Engineer: The target is a nuclear transport factor 2 family protein from Pseudomonadota: MSPNATWTEAAGFPYAGTYTSAEEIIANVFQRLATEWTDYQAKTHTFLADGNYVAAFGIYSGVYKITGKAMTASFAHLYRLEDGKIMTMEQYVDSASVMSALA

The starting antibody Fv is: VH: QVQLVQSGAEVKKPGSSVKVSCKASGYTFTDRALHWVRQAPGQGLEWMGVIWASNGKADYNQRFKGRVTITADESTSTAYMELSSLRSEDTAVYYCARLAFSPSEGDYWGQGTLVTVSS VL: DIVMTQTPLSLSVTPGQPASISCRSSRSLVTFYGIEYLHWYLQKPGQSPQLLIYKVSNRYIGVPDRFSGSGSGTDFTLKISRVEAEDVGVYYCSQIYEGTLTFGQGTKLEIK

Predicted complex (target, then binder):
Amino acid sequence: MSPNATWTEAAGFPYAGTYTSAEEIIANVFQRLATEWTDYQAKTHTFLADGNYVAAFGIYSGVYKITGKAMTASFAHLYRLEDGKIMTMEQYVDSASVMSALA
Amino acid sequence: QVQLVQSGAEVKKPGSSVKVSCKASGYTFTDRALHWVRQAPGQGLEWMGVIWASNGKADYNQRFKGRVTITADESTSTAYMELSSLRSEDTAVYYCARLAFSPSEGDYWGQGTLVTVSS
Amino acid sequence: DIVMTQTPLSLSVTPGQPASISCRSSRSLVTFYGIEYLHWYLQKPGQSPQLLIYKVSNRYIGVPDRFSGSGSGTDFTLKISRVEAEDVGVYYCSQIYEGTLTFGQGTKLEIK
Repeated sequence: MSPNATWTEAAGFPYAGTYTSAEEIIANVFQRLATEWTDYQAKTHTFLADGNYVAAFGIYSGVYKITGKAMTASFAHLYRLEDGKIMTMEQYVDSASVMSALA
Repeated sequence: QVQLVQSGAEVKKPGSSVKVSCKASGYTFTDRALHWVRQAPGQGLEWMGVIWASNGKADYNQRFKGRVTITADESTSTAYMELSSLRSEDTAVYYCARLAFSPSEGDYWGQGTLVTVSS
Repeated sequence: DIVMTQTPLSLSVTPGQPASISCRSSRSLVTFYGIEYLHWYLQKPGQSPQLLIYKVSNRYIGVPDRFSGSGSGTDFTLKISRVEAEDVGVYYCSQIYEGTLTFGQGTKLEIK
């Protein structure tokens, strides 16, 4: 990932926001997923590429530890690359299915 | 409708193990976590751990340091809590519980299982 | 671990009078998305605990409106506007912020 890359989690996702450093991404997204969910997985089933863009489509799954509720949610990640490095990532996700586990 | 029915009272010697069962009915067993909570005579409530029946994984209160094992059998809709290396301080009523987190959920506790540890 | 501290630990109330129980957590219970999983239970003599209030201020079904919960962050309160004989028992606050469930020490409510 480029040092100036941006990483955007969709509005309505529990960890929504745009993060601009590896430290922010780890603290606000990856560590929360690792600690607040059991069996959290992002399984990609389809990739598309055109020019500098790669789109990955898949299914999130997991159980929110606090409530014990499971969810599955469709997602897409849109990557923009320059010189083989990720410059942006944007998440698109079925936030209603994700948030149903928190309620 | 939802019921959590626990196994009966037990008397155990120090150093032995106890395994308490909690049979769930009235809901899809894998849809919710089950918690185990104990209460020593005259004392407050103490959380022991949780199992997510959907994947069989469990987390534990560190105070029990590997003496507790929580399992689930999906085919019988039954969770189990096993406590090893029993001490007199483990004398308590042990509860299983399915907790509510939204207006559409019910909060359900088993009837409790008295475990007495005495020599 | 998050420590939940209740005050008072014992309360003796004349029927018809109000009661208030405080619960303080050692850390803020506000999640990243604003939900606070702070609950209140009543354990009547000889019974399993029963839920009164979930997520700070929501009354569980069948709970009389004389019970109310309030607070945020680290300080939470359960109020009973008019205590009745059936309210006798031990009241517990609980939290499940980081996936671990902890309870306050309990507050025993008695009728004078």

Where is the site?

Analyst: It spans loop residues G12 to Y15, T38 and D39, the strand and loop stretch V63 to A70, helical R32, T35, E36, M99 and L102, and the terminal A103. Target residues have no prefix, while H: and L: mark the antibody's heavy and light chains, each numbered sequentially. All structures and binding effects here are computed, not measured.

Engineer: What does H:R32P/L:I35L/L:Y37F/L:Y97W do?

Analyst: Predicted affinity falls, and no reliable pose emerges. Originally H:R32 rests against K69, L:I35 and L:Y97 graze the target, and L:Y37 hydrogen-bonds to the L102 backbone. Phenylalanine cannot make that bond, but any of the mutations could be responsible.

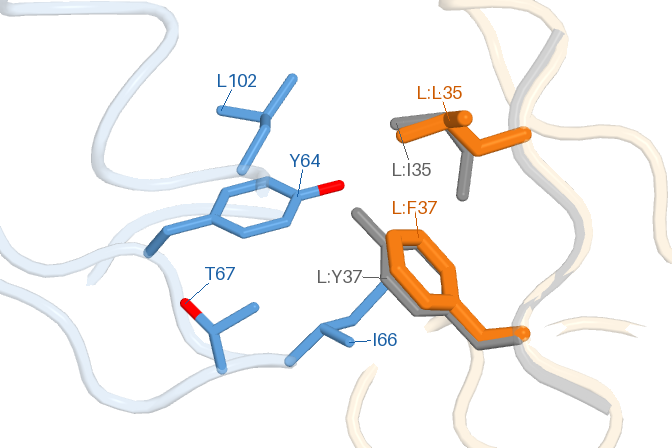
L:Y37F and L:I35L, overlaid on the earlier pose near Y64, I66 and L102, with old side chains gray, new ones orange and target residues blue. In every panel, a dashed line is a polar contact in that particular model; the text counts only contacts that most of the models share.

Engineer: And H:N55R, in CDR-H2?

Analyst: It is predicted to destabilize the complex. The asparagine lies against D39, which might seem to invite a positive charge. Arginine may be too long, though its placement is uncertain.

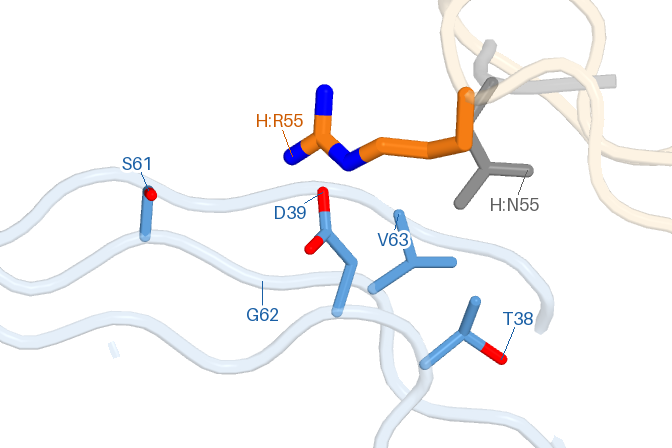
H:N55R near T38, D39 and V63.

Engineer: Next is H:N55D/H:S102T/L:F32M/L:Y33R.

Analyst: Predicted affinity drops, with no dependable structure. This replaces both CDR-L1 rings covering P14, puts an acid beside D39 and alters a marginal contact with K69 and A103. The effects cannot be separated.

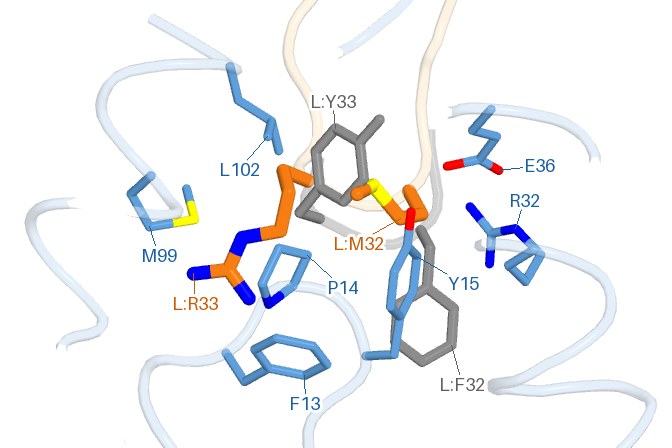
L:F32M and L:Y33R near P14, Y15 and L102.

Engineer: What about H:S54R?

Analyst: The mutation is predicted to destabilize the complex. Serine just brushes V63, and a long, charged side chain may fit poorly there, although the pose is too doubtful to tell.

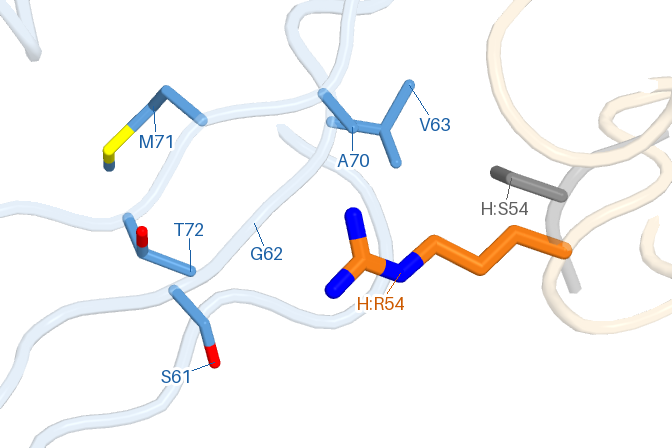
H:S54R near V63 and A70.

Engineer: How does L:F32I fare?

Analyst: Predicted affinity rises sharply, making this the working design. Phenylalanine contacts P14, Y15 and R32, whereas isoleucine leaves R32 and adds Y64 and L102. Neighboring L:Y33 trades its hydrogen bond with Y64 for one to the G12 backbone and gains packing on G12 and M99, while H:W52 loses V63. The compact, branched side chain probably lets CDR-L1 settle better into this hydrophobic patch.

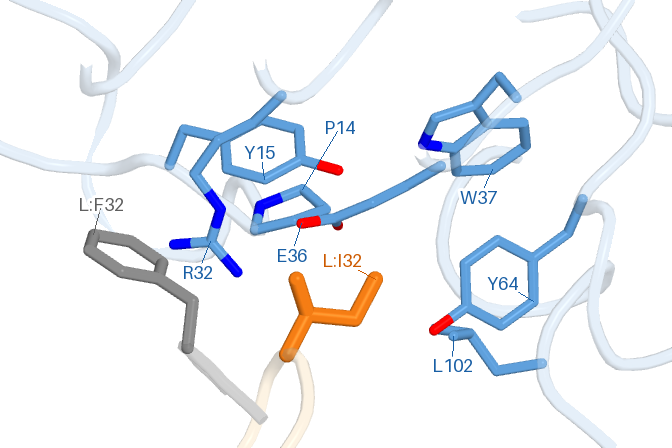
L:F32I near P14, Y15, Y64 and L102, with the old binder overlaid on the new pose.

Engineer: Then H:D31E, in CDR-H1?

Analyst: Predicted affinity holds steady. Either acid only skims G68 and K69, so the working design keeps aspartate.

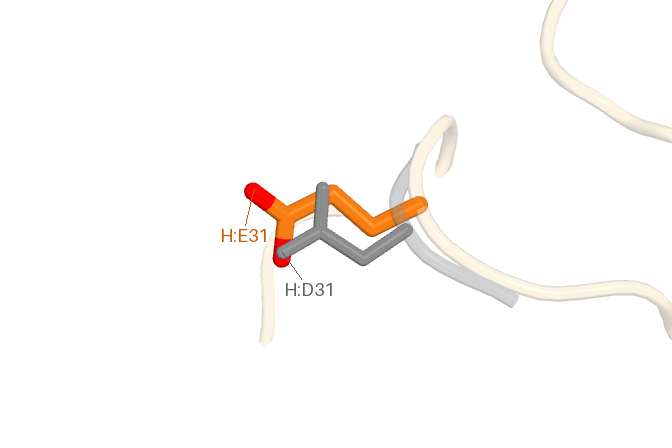
H:D31E, with no target residue close enough to draw.

Engineer: What happens with L:I96F, in CDR-L3?

Analyst: It is predicted to destabilize the complex severely, and the pose becomes unreliable. Isoleucine sits against I66, where a rigid ring may lack room.

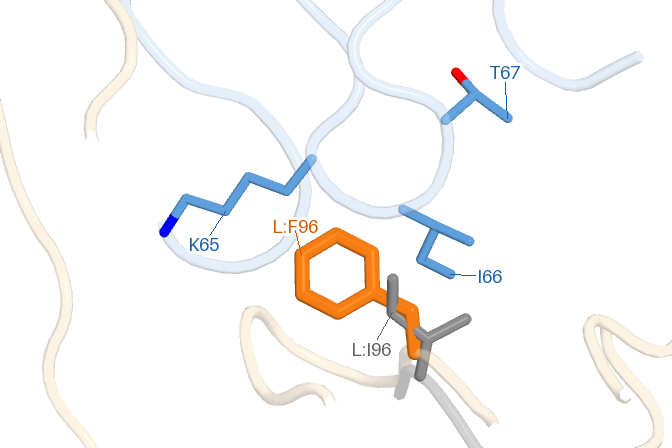
L:I96F near K65, I66 and T67.

Engineer: And L:I35Y, in CDR-L1?

Analyst: Predicted affinity falls. Tyrosine presses on L102, which isoleucine only grazes, but H:N55 loses a hydrogen bond to D39. Added local contact may come at the expense of fit elsewhere.

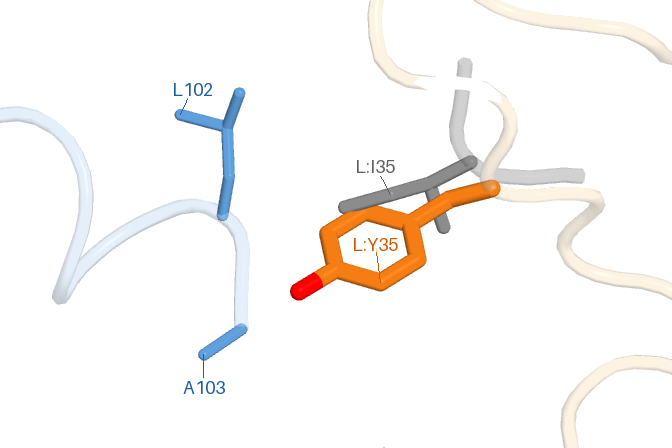
L:I35Y near L102 and A103.

Engineer: What does H:N55D do alone?

Analyst: Predicted affinity falls steeply. In the working design, the asparagine hydrogen-bonds to T38 and D39. Aspartate keeps only the T38 bond and sets a negative charge beside D39, while the salt bridge from H:K57 to D39 disappears. Repulsion is the likely cause, and with arginine also unfavorable, a small neutral donor seems to suit this position.

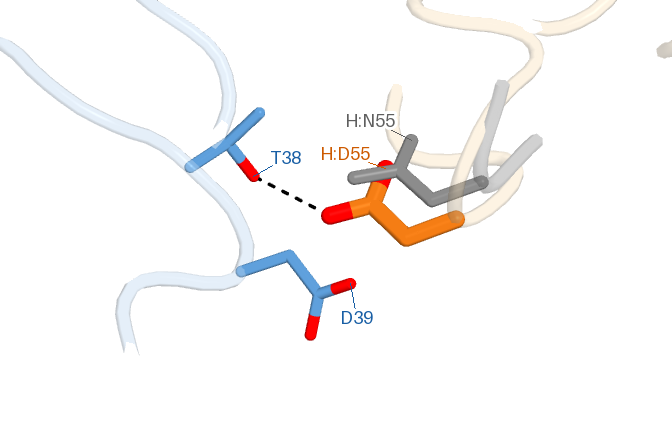
H:N55D near T38 and D39.

Engineer: How about H:W52I?

Analyst: This is predicted to destabilize the complex. Tryptophan lies against T38 and K65 and hydrogen-bonds to the K65 backbone. Isoleucine contacts V63 instead, and probably lacks both the breadth and the donor needed here.

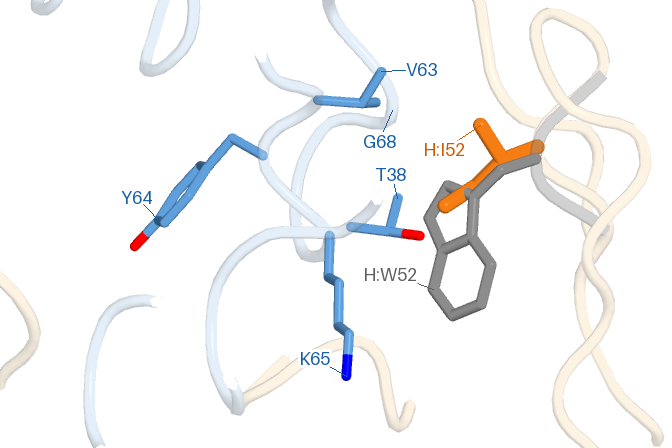
H:W52I near T38, V63 and K65.

Engineer: This round combines L:I32M/L:Y33G/L:I96V/L:E98P.

Analyst: Predicted affinity declines. Methionine keeps the same partners, valine still meets I66, and proline touches T35 and E36 without glutamate's like charge. Glycine, however, gives up the L:Y33 bond to G12 and its packing on G12, F13, P14, M99 and L102. That is the likeliest cause, though it is not isolated.

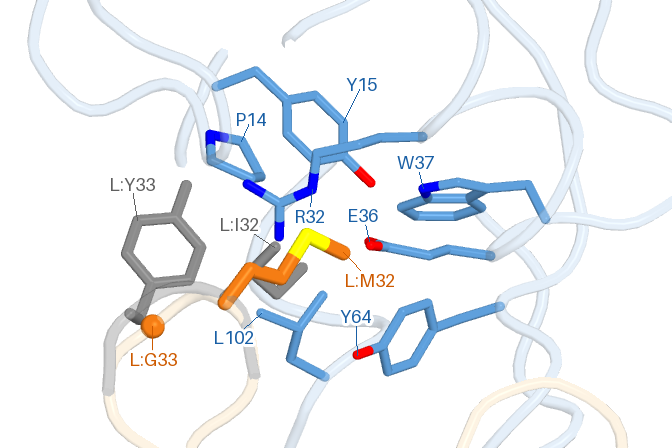
L:I32M and L:Y33G near P14, Y15, Y64 and L102.

Engineer: And L:T100R, in CDR-L3?

Analyst: It is predicted to stabilize the complex and joins the working design. Neither residue touches the target consistently. L:E98 stops packing against E36, but that also happens in unfavorable variants, so the contacts do not explain the gain.

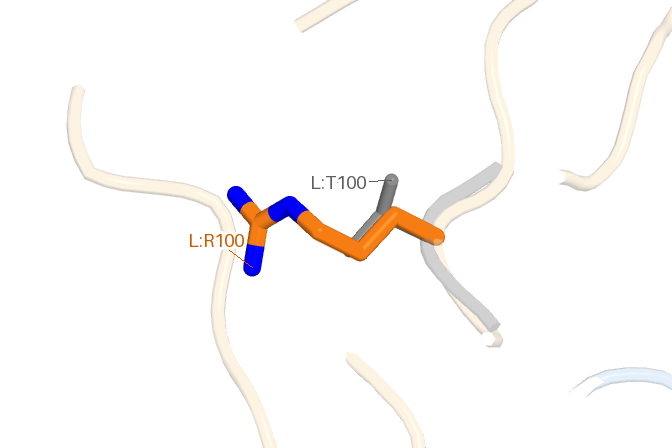
L:T100R, with no target residue close enough to draw.

Engineer: What of H:E105D, in CDR-H3?

Analyst: There is no appreciable change in predicted affinity. Both acids form a salt bridge with K69, whose flexible side chain probably accommodates either length. Glutamate stays.

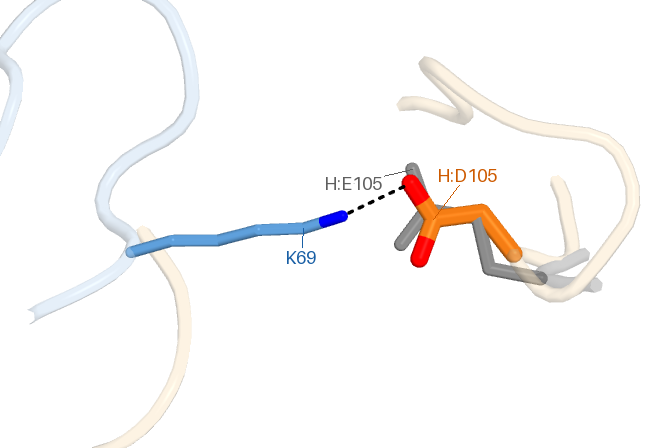
H:E105D beside K69.

Engineer: What does L:I96L give?

Analyst: About the same predicted affinity, so isoleucine remains. Leucine touches I66 more lightly, and L:E98 is no longer close to the like charge of E36. A similarly sized aliphatic residue seems tolerated where phenylalanine is not.

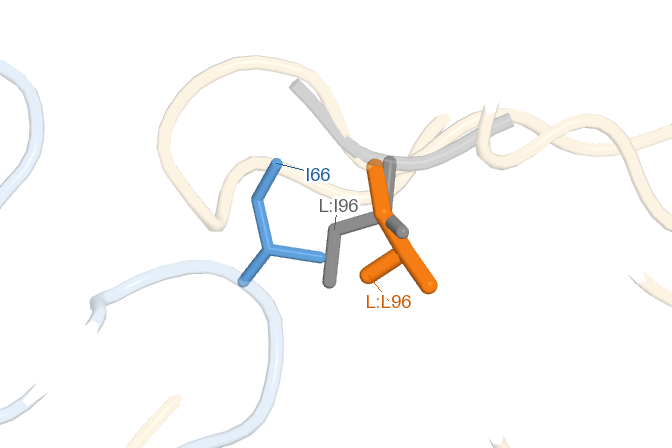
L:I96L beside I66.

Engineer: Now H:D31Y/H:F101T/L:Y33R/L:Y37F.

Analyst: Together they are predicted to destabilize the complex greatly. H:Y31 stays peripheral, while H:T101 keeps T67 but loses I66 and A103. L:R33 bonds to the G12 and F13 backbones without tyrosine's broad packing. L:F37 retains I66 but loses Y64 and the L102 hydrogen bond, and H:N55 parts from D39. These losses plausibly add up, but their shares are unknown.

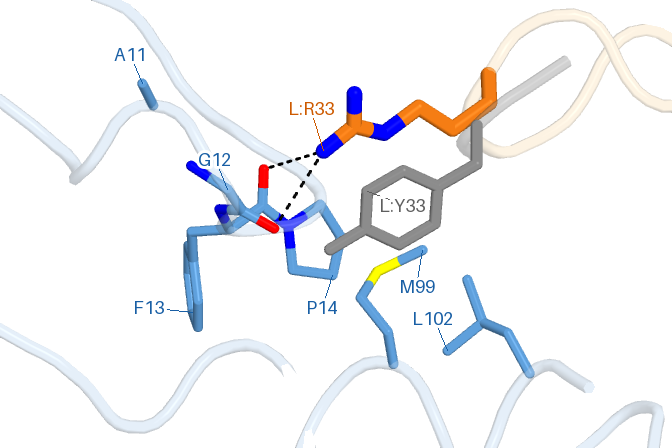
L:Y33R near G12, F13, P14, M99 and L102.

Engineer: And H:D31E/H:A53L/H:S54A/L:Y97L?

Analyst: Predicted affinity rises, and the whole set enters the working design. H:A54 packs against V63, which serine only brushes, and a methyl group suits that nonpolar neighbor. H:E31 and L:L97 remain marginal, H:L53 makes no lasting contact, and L:E98 is no longer near the charge of E36. H:D31E alone made little difference earlier, but no single mutation can be credited.

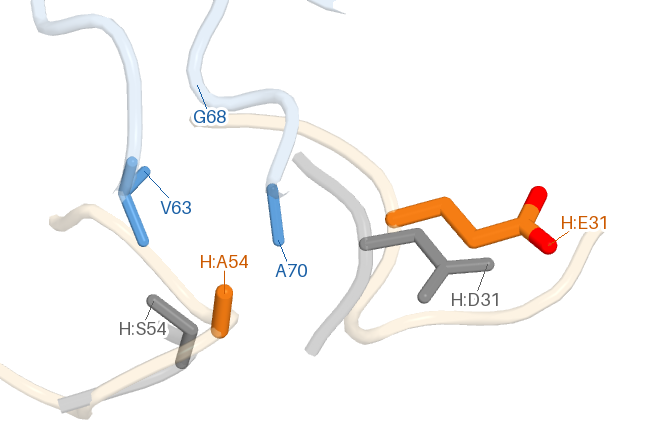
H:S54A and H:D31E near V63, G68 and A70.

Engineer: What about L:Y37S?

Analyst: Predicted affinity falls. Tyrosine covers I66 and hydrogen-bonds to the L102 backbone. Serine has a hydroxyl but seems too short, making no such bond and hardly reaching I66. H:N55 also loses D39, and H:R32 its packing on K69.

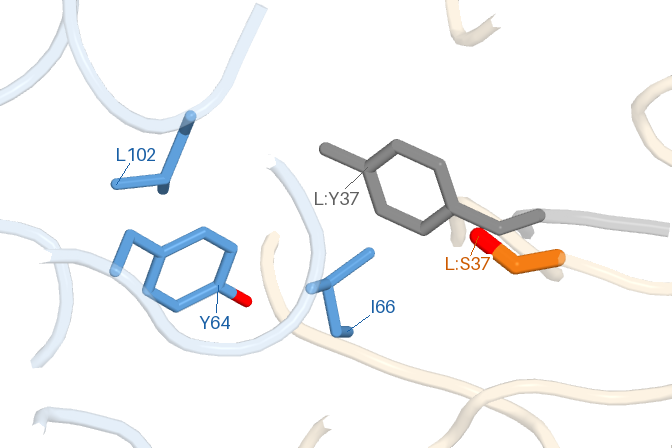
L:Y37S near Y64, I66 and L102.

Engineer: Which design comes out best overall?

Analyst: The one carrying H:D31E/H:A53L/H:S54A/L:F32I/L:Y97L/L:T100R, with a confidently modelled interface and predicted affinity far above the start: VH: QVQLVQSGAEVKKPGSSVKVSCKASGYTFTERALHWVRQAPGQGLEWMGVIWLANGKADYNQRFKGRVTITADESTSTAYMELSSLRSEDTAVYYCARLAFSPSEGDYWGQGTLVTVSS VL: DIVMTQTPLSLSVTPGQPASISCRSSRSLVTIYGIEYLHWYLQKPGQSPQLLIYKVSNRYIGVPDRFSGSGSGTDFTLKISRVEAEDVGVYYCSQILEGRLTFGQGTKLEIK

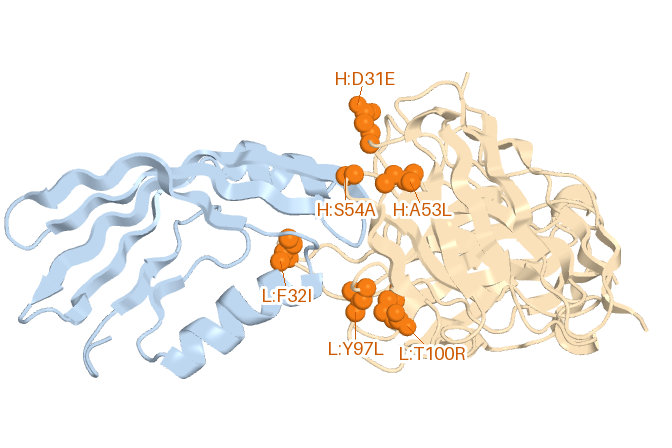
The final complex, with the target pale blue, the binder pale orange and side chains that differ from the start as orange spheres.

Engineer: So what does this target want from a binder?

Analyst: The predictions favor a compact hydrophobic residue at L:32, against P14, Y15, Y64 and L102. They favor tyrosines at L:33 and L:37, which combine packing with hydrogen bonds to the G12 and L102 backbones. Around I66, they favor isoleucine or leucine at L:96 and probably phenylalanine at H:101.

CDR-H2 does best with tryptophan at H:52 for T38 and K65, a small residue at H:54 by V63, and asparagine at H:55 with H:K57 for D39. Either acid at H:105 pairs with K69, and arginine at L:100 is favored for unclear reasons.

The predictions argue against aspartate or arginine at H:55, arginine at H:54, phenylalanine at L:96, tyrosine at L:35, and shrinking the aromatic residues that both pack against the target and hydrogen-bond to its backbone.